# A nanobody against Prevent-host-death protein

The target was Prevent-host-death protein from Gammaproteobacteria.

Target sequence: MREVVKAMSQRAAREALGSPENFNGGVYVTKNGTPELFITTAADRAQELADLHQAREDKALVKLVALATQDIGRKGRSYSEDEALTLLRAART

Starting nanobody, numbered sequentially along its chain: QVQLQESGGGLVQAGGSLRLSCTTSGFDFSEYSMSWFRQAPGEEREFVGRIGPAGRYTRYADSVKGRFTISRDNAKNTFYLQMNSLKTEDTAVYYCAARSPLRPFDYWGQGTQVTVSS

Predicted complex (target, then binder):
Amino acid sequence: MREVVKAMSQRAAREALGSPENFNGGVYVTKNGTPELFITTAADRAQELADLHQAREDKALVKLVALATQDIGRKGRSYSEDEALTLLRAART
Amino acid sequence: QVQLQESGGGLVQAGGSLRLSCTTSGFDFSEYSMSWFRQAPGEEREFVGRIGPAGRYTRYADSVKGRFTISRDNAKNTFYLQMNSLKTEDTAVYYCAARSPLRPFDYWGQGTQVTVSS
């Protein structure tokens, strides 16, 4: 695993601030070769956070289905609609 | 321990296609945005594209829009780059990177060489 990332100097970052697209993909700002800041656009961050929320909900749903399938195999029963909704809400924490 | 391994690089003629894979382990893949970067000799690394943790948010560099497509399969902990209509300017080492939207630290792969001949 390499530690080097996309980086620019503090001077270069200052010159780049007028055009947010200069920070596409996220950019480290270095001081004496050391990454001190990380800059990305507000729009990218907002979209990434919304997408993270969705990924966590997807994972919770997969976990709920896996638990329900395991329970059916062990107990030989099915879940009612109310039981499934309750499990879905609990898994979405 | 964190691992990112790129594969699928090689030599291809201009106008051709190539598909890169980034296989990951050692972290919760579904918590991370995934990015492709590339670096030609003597150049700084250039952003290629990023996909959000669920795969619903994507962003591409202008230089690759319409030609490159990124995707991910969270069940397989794998991230992909489909490259179409390749140009000699696409010649570079391609790196995958992982970053949590909540943290600034990145994990990087070792890179895979893509060479586009005329």
């Amino acid at each position: 695993m390499r530690e080097v990332v996309k980086a620019m100097s503090q001077r270069a970052a200052r010159e780049a601030l007028g055009s947010p697209e200069n920070f596409n993909g996220g950019v480290y700002v270095t001081k004496n070769g050391t990454p001190e800041l990380f800059i990305t656009t507000a729009a990218d961050r907002a979209q990434e956070l919304a997408d993270l929320h969705q990924a966590r909900e997807d994972k919770a749903l997969v976990k709920l289905v896996a638990l329900a399938t395991q329970d059916i195999g062990r107990k030989g029963r099915s879940y009612s609609e109310d039981e499934a909704l309750t499990l879905l809400r609990a898994a979405r924490t | 321990q964190v691992q990112l391994q790129e594969s699928g690089g090689g030599l291809v003629q201009a106008g051709g296609s190539l598909r890169l894979s980034c296989t990951t382990s050692g972290f919760d893949f579904s918590e991370y945005s995934m990015s492709w970067f590339r670096q030609a000799p003597g150049e700084e690394r250039e952003f290629v594209g990023r996909i959000g943790p669920a795969g619903r948010y994507t962003r591409y560099a202008d230089s690759v829009k319409g030609r490159f497509t990124i995707s991910r399969d969270n069940a397989k902990n794998t991230f992909y780059l489909q490259m179409n209509s390749l140009k000699t300017e696409d010649t570079a080492v391609y790196y995958c990177a992982a970053r949590s939207p909540l943290r600034p630290f990145d994990y990087w792969g070792q890179g895979t060489q893509v060479t586009v001949s005329s």

All structures and binding outcomes here were predicted from modeled interfaces rather than measured.

## The CDR loops and the target helix

Round 1 introduced E31N and S33R into the nanobody and was predicted to impair binding. In CDR1, Glu31 had formed a salt bridge with target Arg56, whereas Asn31 rested against target Leu52. Arg33 replaced serine's hydrogen bond to target Glu48 with a salt bridge and also reached the backbone of target Gly25. However, the pose shifted and binder Arg99 lost its own bridge to that glutamate, so the new ion pair may only have displaced an old one.

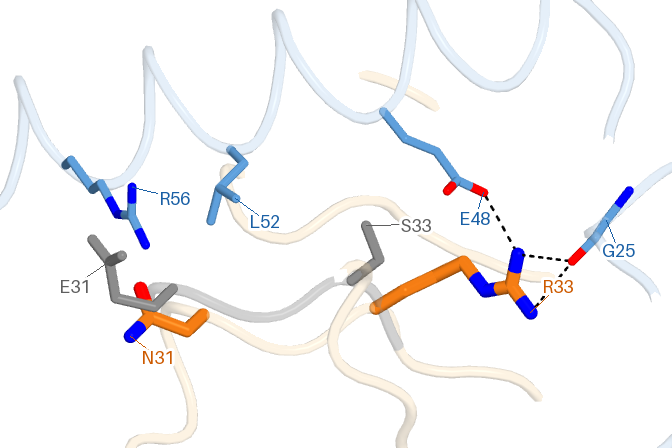
S33R and E31N are shown with old side chains in gray, new ones in orange, and target Gly25, Glu48, Leu52 and Arg56 in blue. Each close-up shows one of several predicted models, with close polar atoms joined by dashes; the text counts only contacts that most of the models share.

Round 2, R56M with Y57S, also came out behind the starting design in the prediction. In CDR2, Tyr57 had lain along the target helix across Asp44, Gln47, Glu48 and Asp51, of which serine only grazed the last. Met56 gave up hydrogen bonds to target Asp51 and Gln54 and met target Arg89 in a shifted pose. Removing the broad aromatic ring plausibly cost the loop its support.

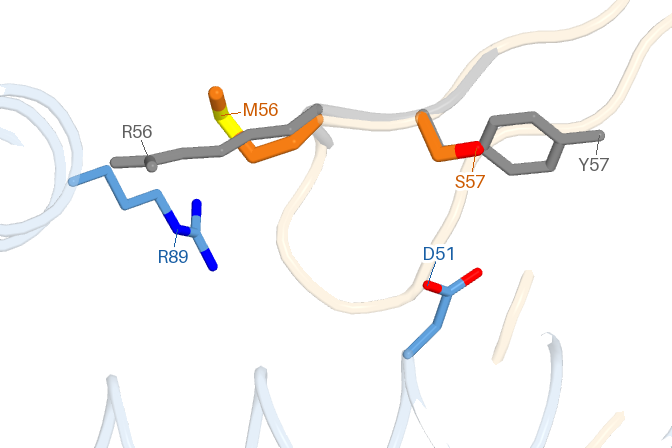
Y57S and R56M are shown near target Asp51 and Arg89, with the old binder laid onto the new pose.

In round 3, G52K and F105Y made predicted binding far weaker. Gly52 in CDR2 had only brushed target Asp51, as Phe105 in CDR3 had brushed target Tyr28. The variant could not be placed reliably, so crowding by the lysine remained a guess.

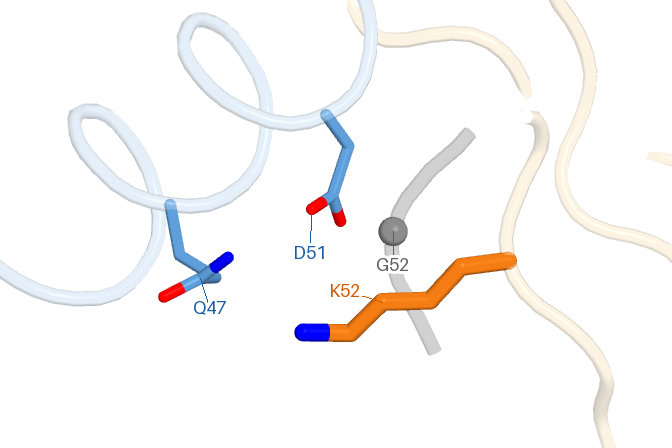
G52K is shown with target Gln47 and Asp51.

Round 4 paired A54K with L102I and was predicted to be strongly deleterious. Binder Ala54 had nestled against target Asp51, Gln54 and Ala55, while Leu102 in CDR3 touched target Leu52. A long lysine or a differently branched isoleucine might have disturbed this fit, but no dependable pose emerged to show how. The starting design remained the current lead.

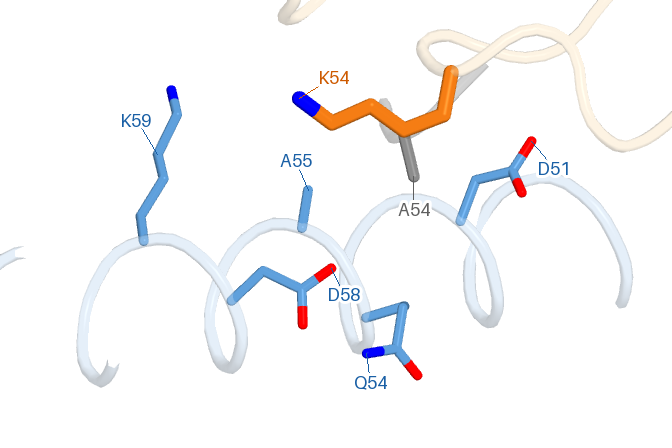
A54K is shown with target Asp51, Gln54, Ala55, Asp58 and Lys59.

Round 5 combined Y57F with F105D and was predicted to improve binding. Phe57 lost tyrosine's hydrogen bonds but still covered target Asp44, Gln47 and Asp51, suggesting that the ring mattered more than the hydroxyl. Asp105 gave up a faint touch on target Tyr28 and found no lasting partner, while framework Trp108 gained contact with that tyrosine. Neither change could be credited alone, and both entered the current lead.

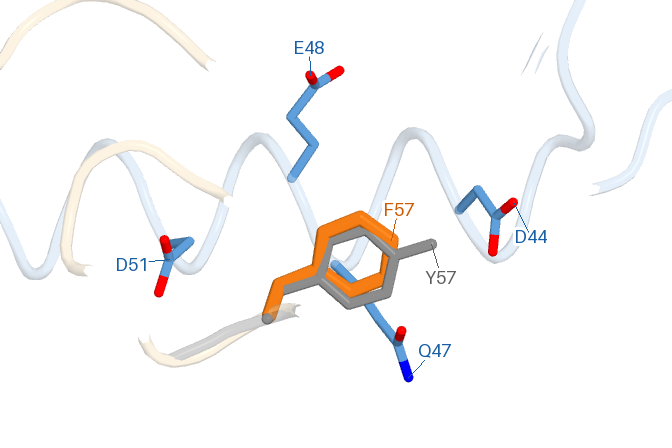
Y57F is shown with target Asp44, Gln47, Glu48 and Asp51, with the old binder laid onto the new pose.

## Around target Glu48 and Leu52

With P53K and P101Q, round 6 ranked far lower than the new lead. Binder Pro53 had sat against target Asp51 and Leu52, and binder Pro101 against target Glu48 and Leu52. No reliable pose was found. Exchanging two compact rings for flexible polar chains may have cost both loop shape and nonpolar contact.

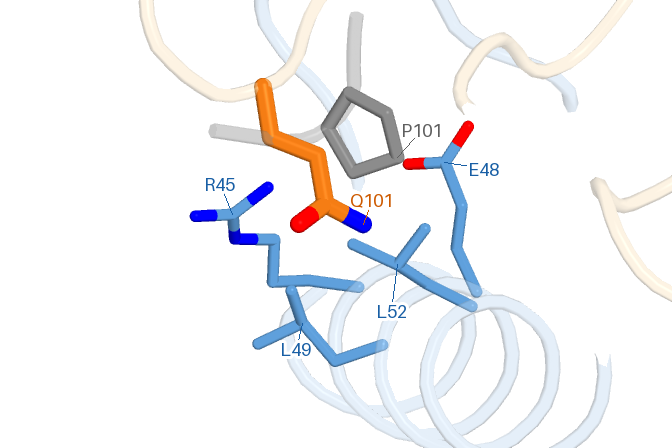
P101Q is shown with target Arg45, Glu48, Leu49 and Leu52, with the variant laid onto the earlier design's pose.

Round 7 tried S33N and A54H, and predicted binding was weaker. Asn33 preserved serine's contacts with target Glu48, and His54 kept alanine's contacts while adding a hydrogen bond to target Asp58. Although binder Trp108 left target Tyr28, the contacts did not clearly explain the result.

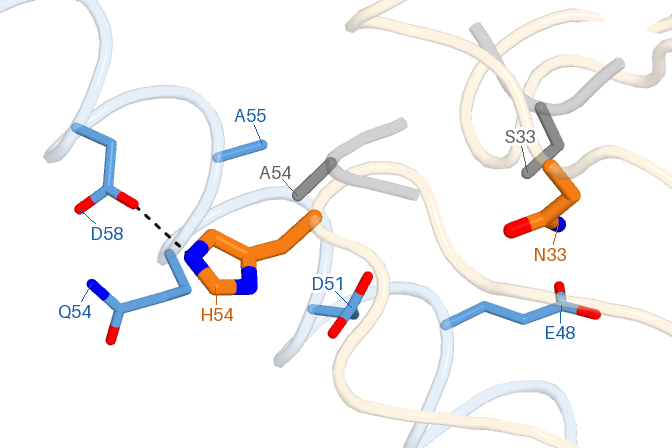
A54H and S33N are shown with target Glu48, Asp51, Gln54, Ala55 and Asp58.

R56V and P101I, in round 8, were predicted to be deleterious. Val56 kept the backbone hydrogen bond to target Asp51 but lost target Gln54. Ile101 retained proline's contacts and added target Leu49. That extra nonpolar contact perhaps failed to repay the loss of proline's rigidity or arginine's reach.

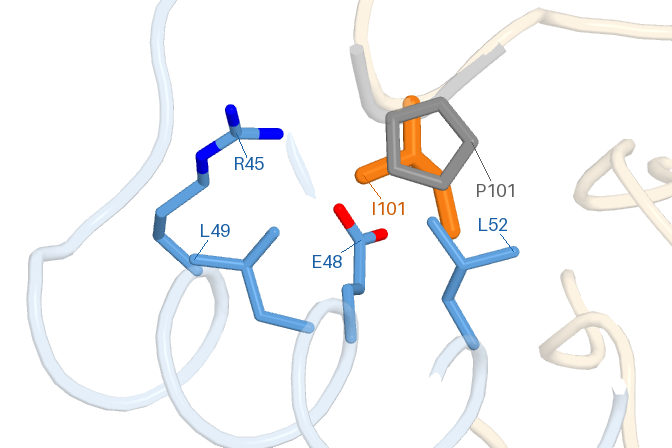
P101I is shown with target Arg45, Glu48, Leu49 and Leu52.

Round 9 joined S33N to R99S and ranked lower. Asn33 again held target Glu48, but Ser99 in CDR3 lost arginine's contact with target Phe38, and binder Pro101 came away from the glutamate. Serine was probably too short to reach the ring, though the asparagine could have shared the blame.

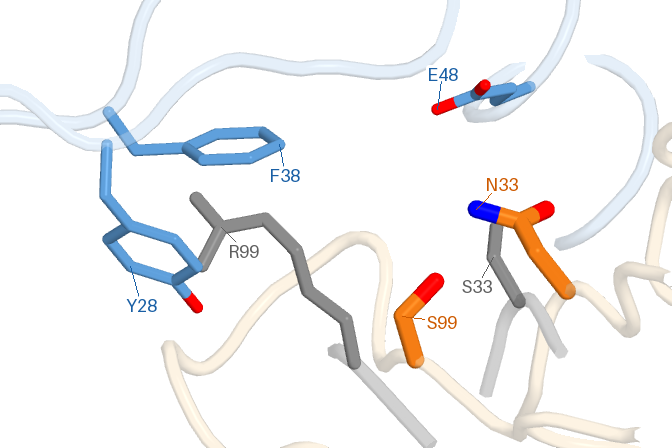
S33N and R99S are shown with target Tyr28, Phe38 and Glu48.

Round 10 tested S33H alone, which was predicted to impair binding. Histidine still touched target Glu48 but lacked serine's hydrogen bond, and binder Ala54, Gly55 and Arg56 each lost a contact with target Asp51. Bulk in CDR1 thus appeared to unsettle neighboring CDR2. The round 5 design stayed the current lead.

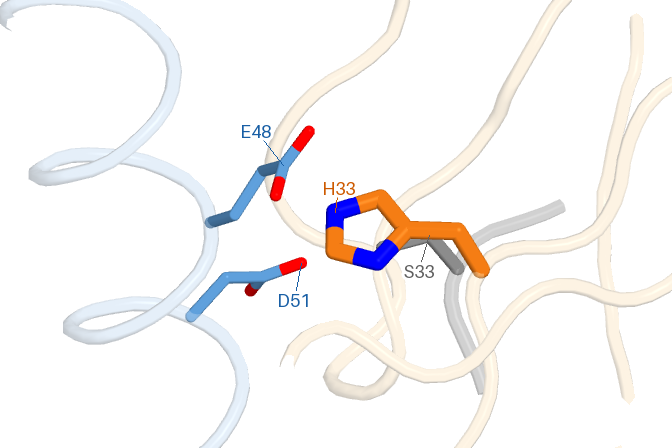
S33H is shown with target Glu48 and Asp51.

## CDR2 and the acidic face of the helix

In round 11, R56N with D106I was predicted to be neutral. Asn56 kept the backbone bond to target Asp51, losing both the contacts with target Gln54 and a potentially repulsive approach to target Arg92. Ile106 in CDR3 stayed against target Tyr28 without aspartate's hydrogen bond. Gains elsewhere, including a hydrogen bond from binder Arg59 to target Gln47, may have balanced the losses.

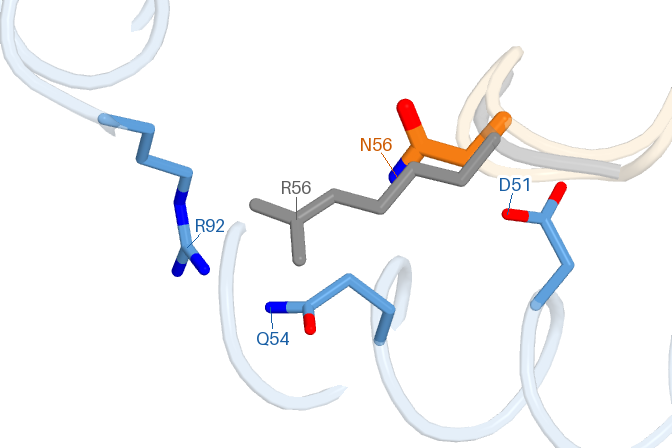
R56N is shown with target Asp51, Gln54 and Arg92.

The single change R56K, in round 12, left predicted binding about the same. Lysine retained the backbone bond to target Asp51 and still leaned on target Gln54, though without arginine's hydrogen bond or its closeness to target Arg92. Arginine itself therefore seemed dispensable here. Neither this round nor the previous one altered the current lead.

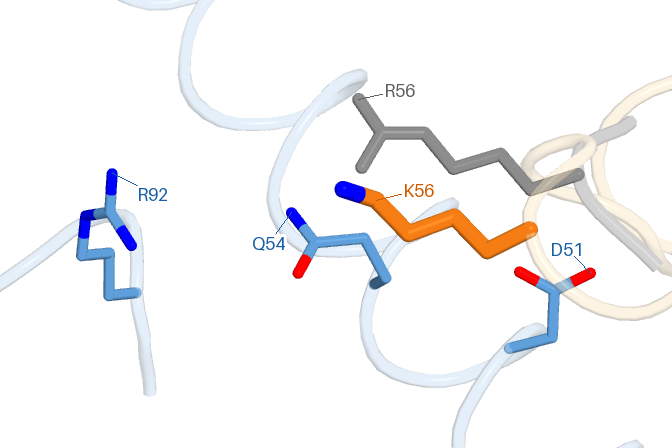
R56K is shown with target Asp51, Gln54 and Arg92.

Round 13 made the change R50K and came out ahead in the prediction. Lys50 in CDR2 kept arginine's salt bridges to target Asp44 and Glu48 and now lay against both, letting go of target Gly25. Framework Phe37 gained contact with target Val5 and Gly25, and framework Arg45 gained a backbone hydrogen bond to target Lys6. The slimmer cation may have let the framework settle closer while still pairing with the acids. R50K was carried forward.

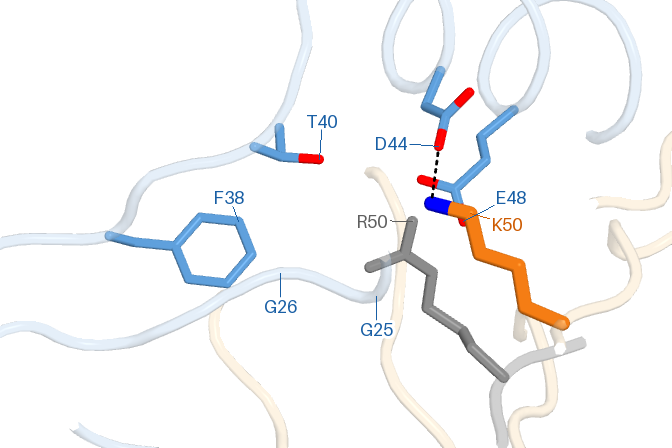
R50K is shown with target Gly25, Gly26, Phe38, Thr40, Asp44 and Glu48.

S33T and A54S, in round 14, were predicted to be beneficial. Thr33 kept the hydrogen bond to target Glu48 and, with an extra methyl group, also fitted against it. Ser54 added a side-chain hydrogen bond to target Asp51 while staying against target Gln54 and Ala55. Small hydroxyl groups can donate to carboxylates with little crowding, which may explain the gain, although the two contributions were not separated. Both changes joined the current lead.

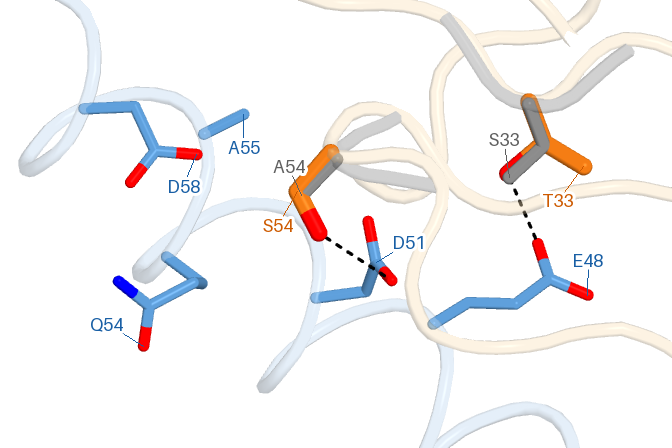
A54S and S33T are shown with target Glu48, Asp51, Gln54, Ala55 and Asp58.

Round 15 brought G52Y and R59N, and the variant ranked lower. Where glycine had made almost no contact, Tyr52 hydrogen-bonded to target Asp44 and covered target Gln47, Glu48 and Asp51. Yet Asn59 lost arginine's salt bridge to target Asp44 and its contact with target Asn24, and the pose moved. The new ring apparently did not make up for these disruptions, and may have caused some.

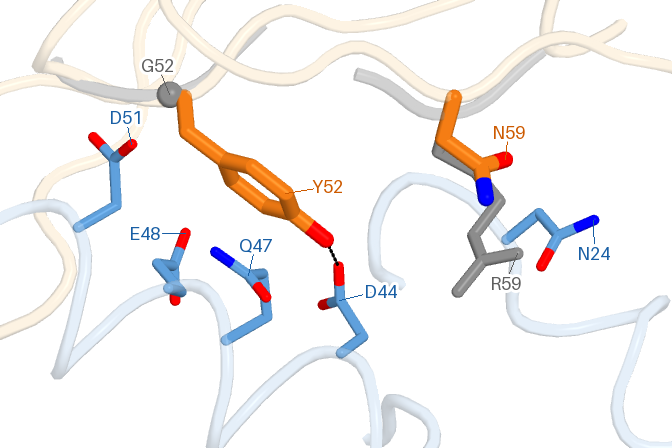
G52Y and R59N are shown with target Asn24, Asp44, Gln47, Glu48 and Asp51.

For G55K with R59Y, in round 16, predicted binding was far weaker. Binder Gly55 had skimmed target Asp51, whereas Lys55 bridged to target Asp82 in a shifted pose. Tyr59 lost the salt bridge to target Asp44 and scarcely reached target Asn24. Binder Thr33 and Phe37 also lost contacts, suggesting that a new ion pair was poor compensation for the earlier fit.

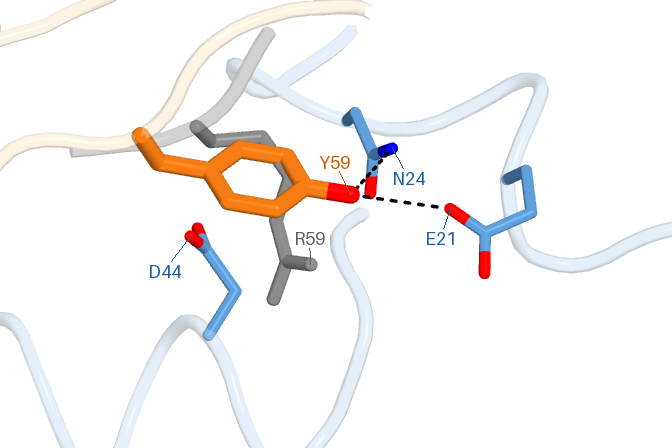
R59Y is shown with target Glu21, Asn24 and Asp44.

## The CDR3 prolines

Round 17 combined G52F with P104L and fell far behind in the prediction. Phe52 spread over target Gln47, Glu48 and Asp51, well beyond glycine's reach. Leu104 kept proline's backbone hydrogen bond to target Tyr28 and its contact with target Phe38, but no longer lay against the tyrosine. Crowding in CDR2 or a looser CDR3 could have contributed, though the contacts did not explain so large a drop.

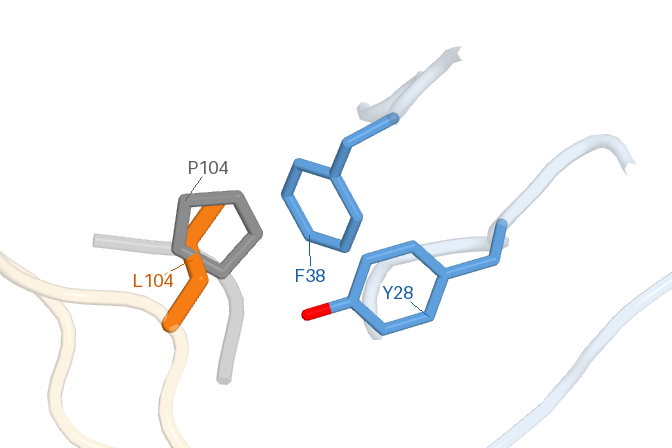
P104L is shown with target Tyr28 and Phe38.

In round 18, E31Y and P101N were predicted to impair binding severely. The changes removed the charge that had paired with target Arg56 and the proline ring that had rested on target Glu48 and Leu52. Either loss could have mattered, and there was no trustworthy pose to inspect.

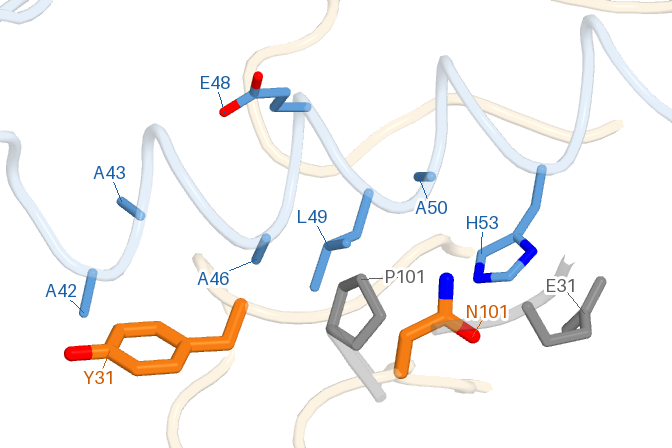
P101N and E31Y are shown with target Ala42, Ala43, Ala46, Glu48, Leu49, Ala50 and His53.

## The whole interface

The best design was the round 14 lead, carrying S33T, R50K, A54S, Y57F and F105D. Its interface was modeled with confidence, and its predicted binding was far stronger than that of the starting nanobody. In this complex, binder Asp105 formed a salt bridge with target Arg2.

Final sequence: QVQLQESGGGLVQAGGSLRLSCTTSGFDFSEYTMSWFRQAPGEEREFVGKIGPSGRFTRYADSVKGRFTISRDNAKNTFYLQMNSLKTEDTAVYYCAARSPLRPDDYWGQGTQVTVSS

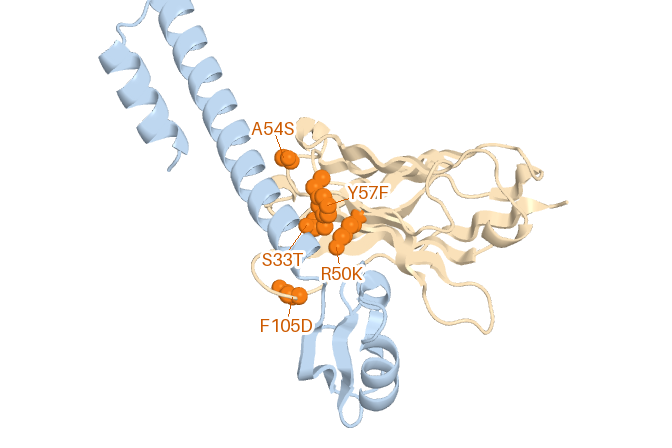
The final complex is shown with the target in pale blue, the binder in pale orange, and side chains that differ from the start as orange spheres.

The predictions favored a binder that complemented the target's acidic Asp44, Glu48 and Asp51. On the binder, that meant positive charges at 50 and 59, small hydroxyl side chains at 33 and 54, and an aromatic ring at 57. Only lysine at 50 was isolated as a gain, while position 56 accepted lysine in place of arginine.

Around this core, the favored designs kept binder Pro53, Pro101 and Leu102 on target Leu52, and binder Arg99 and Pro104 at the target's Tyr28 and Phe38 patch. Binder Asp28 and Glu31 paired with target Lys59 and Arg56, while the framework aromatics Phe37, Phe47 and Trp108 covered target Val5, Asn24 and Gly25.

The predictions disfavored side chains larger than threonine at binder position 33, bulk at 52, 54 or 55, replacement of the interface prolines, and loss of charge at 31, 59 or 99, although most of that evidence came from paired changes. Overall, they favored modest adjustments along the helix that preserved the pose over large side chains that added contacts.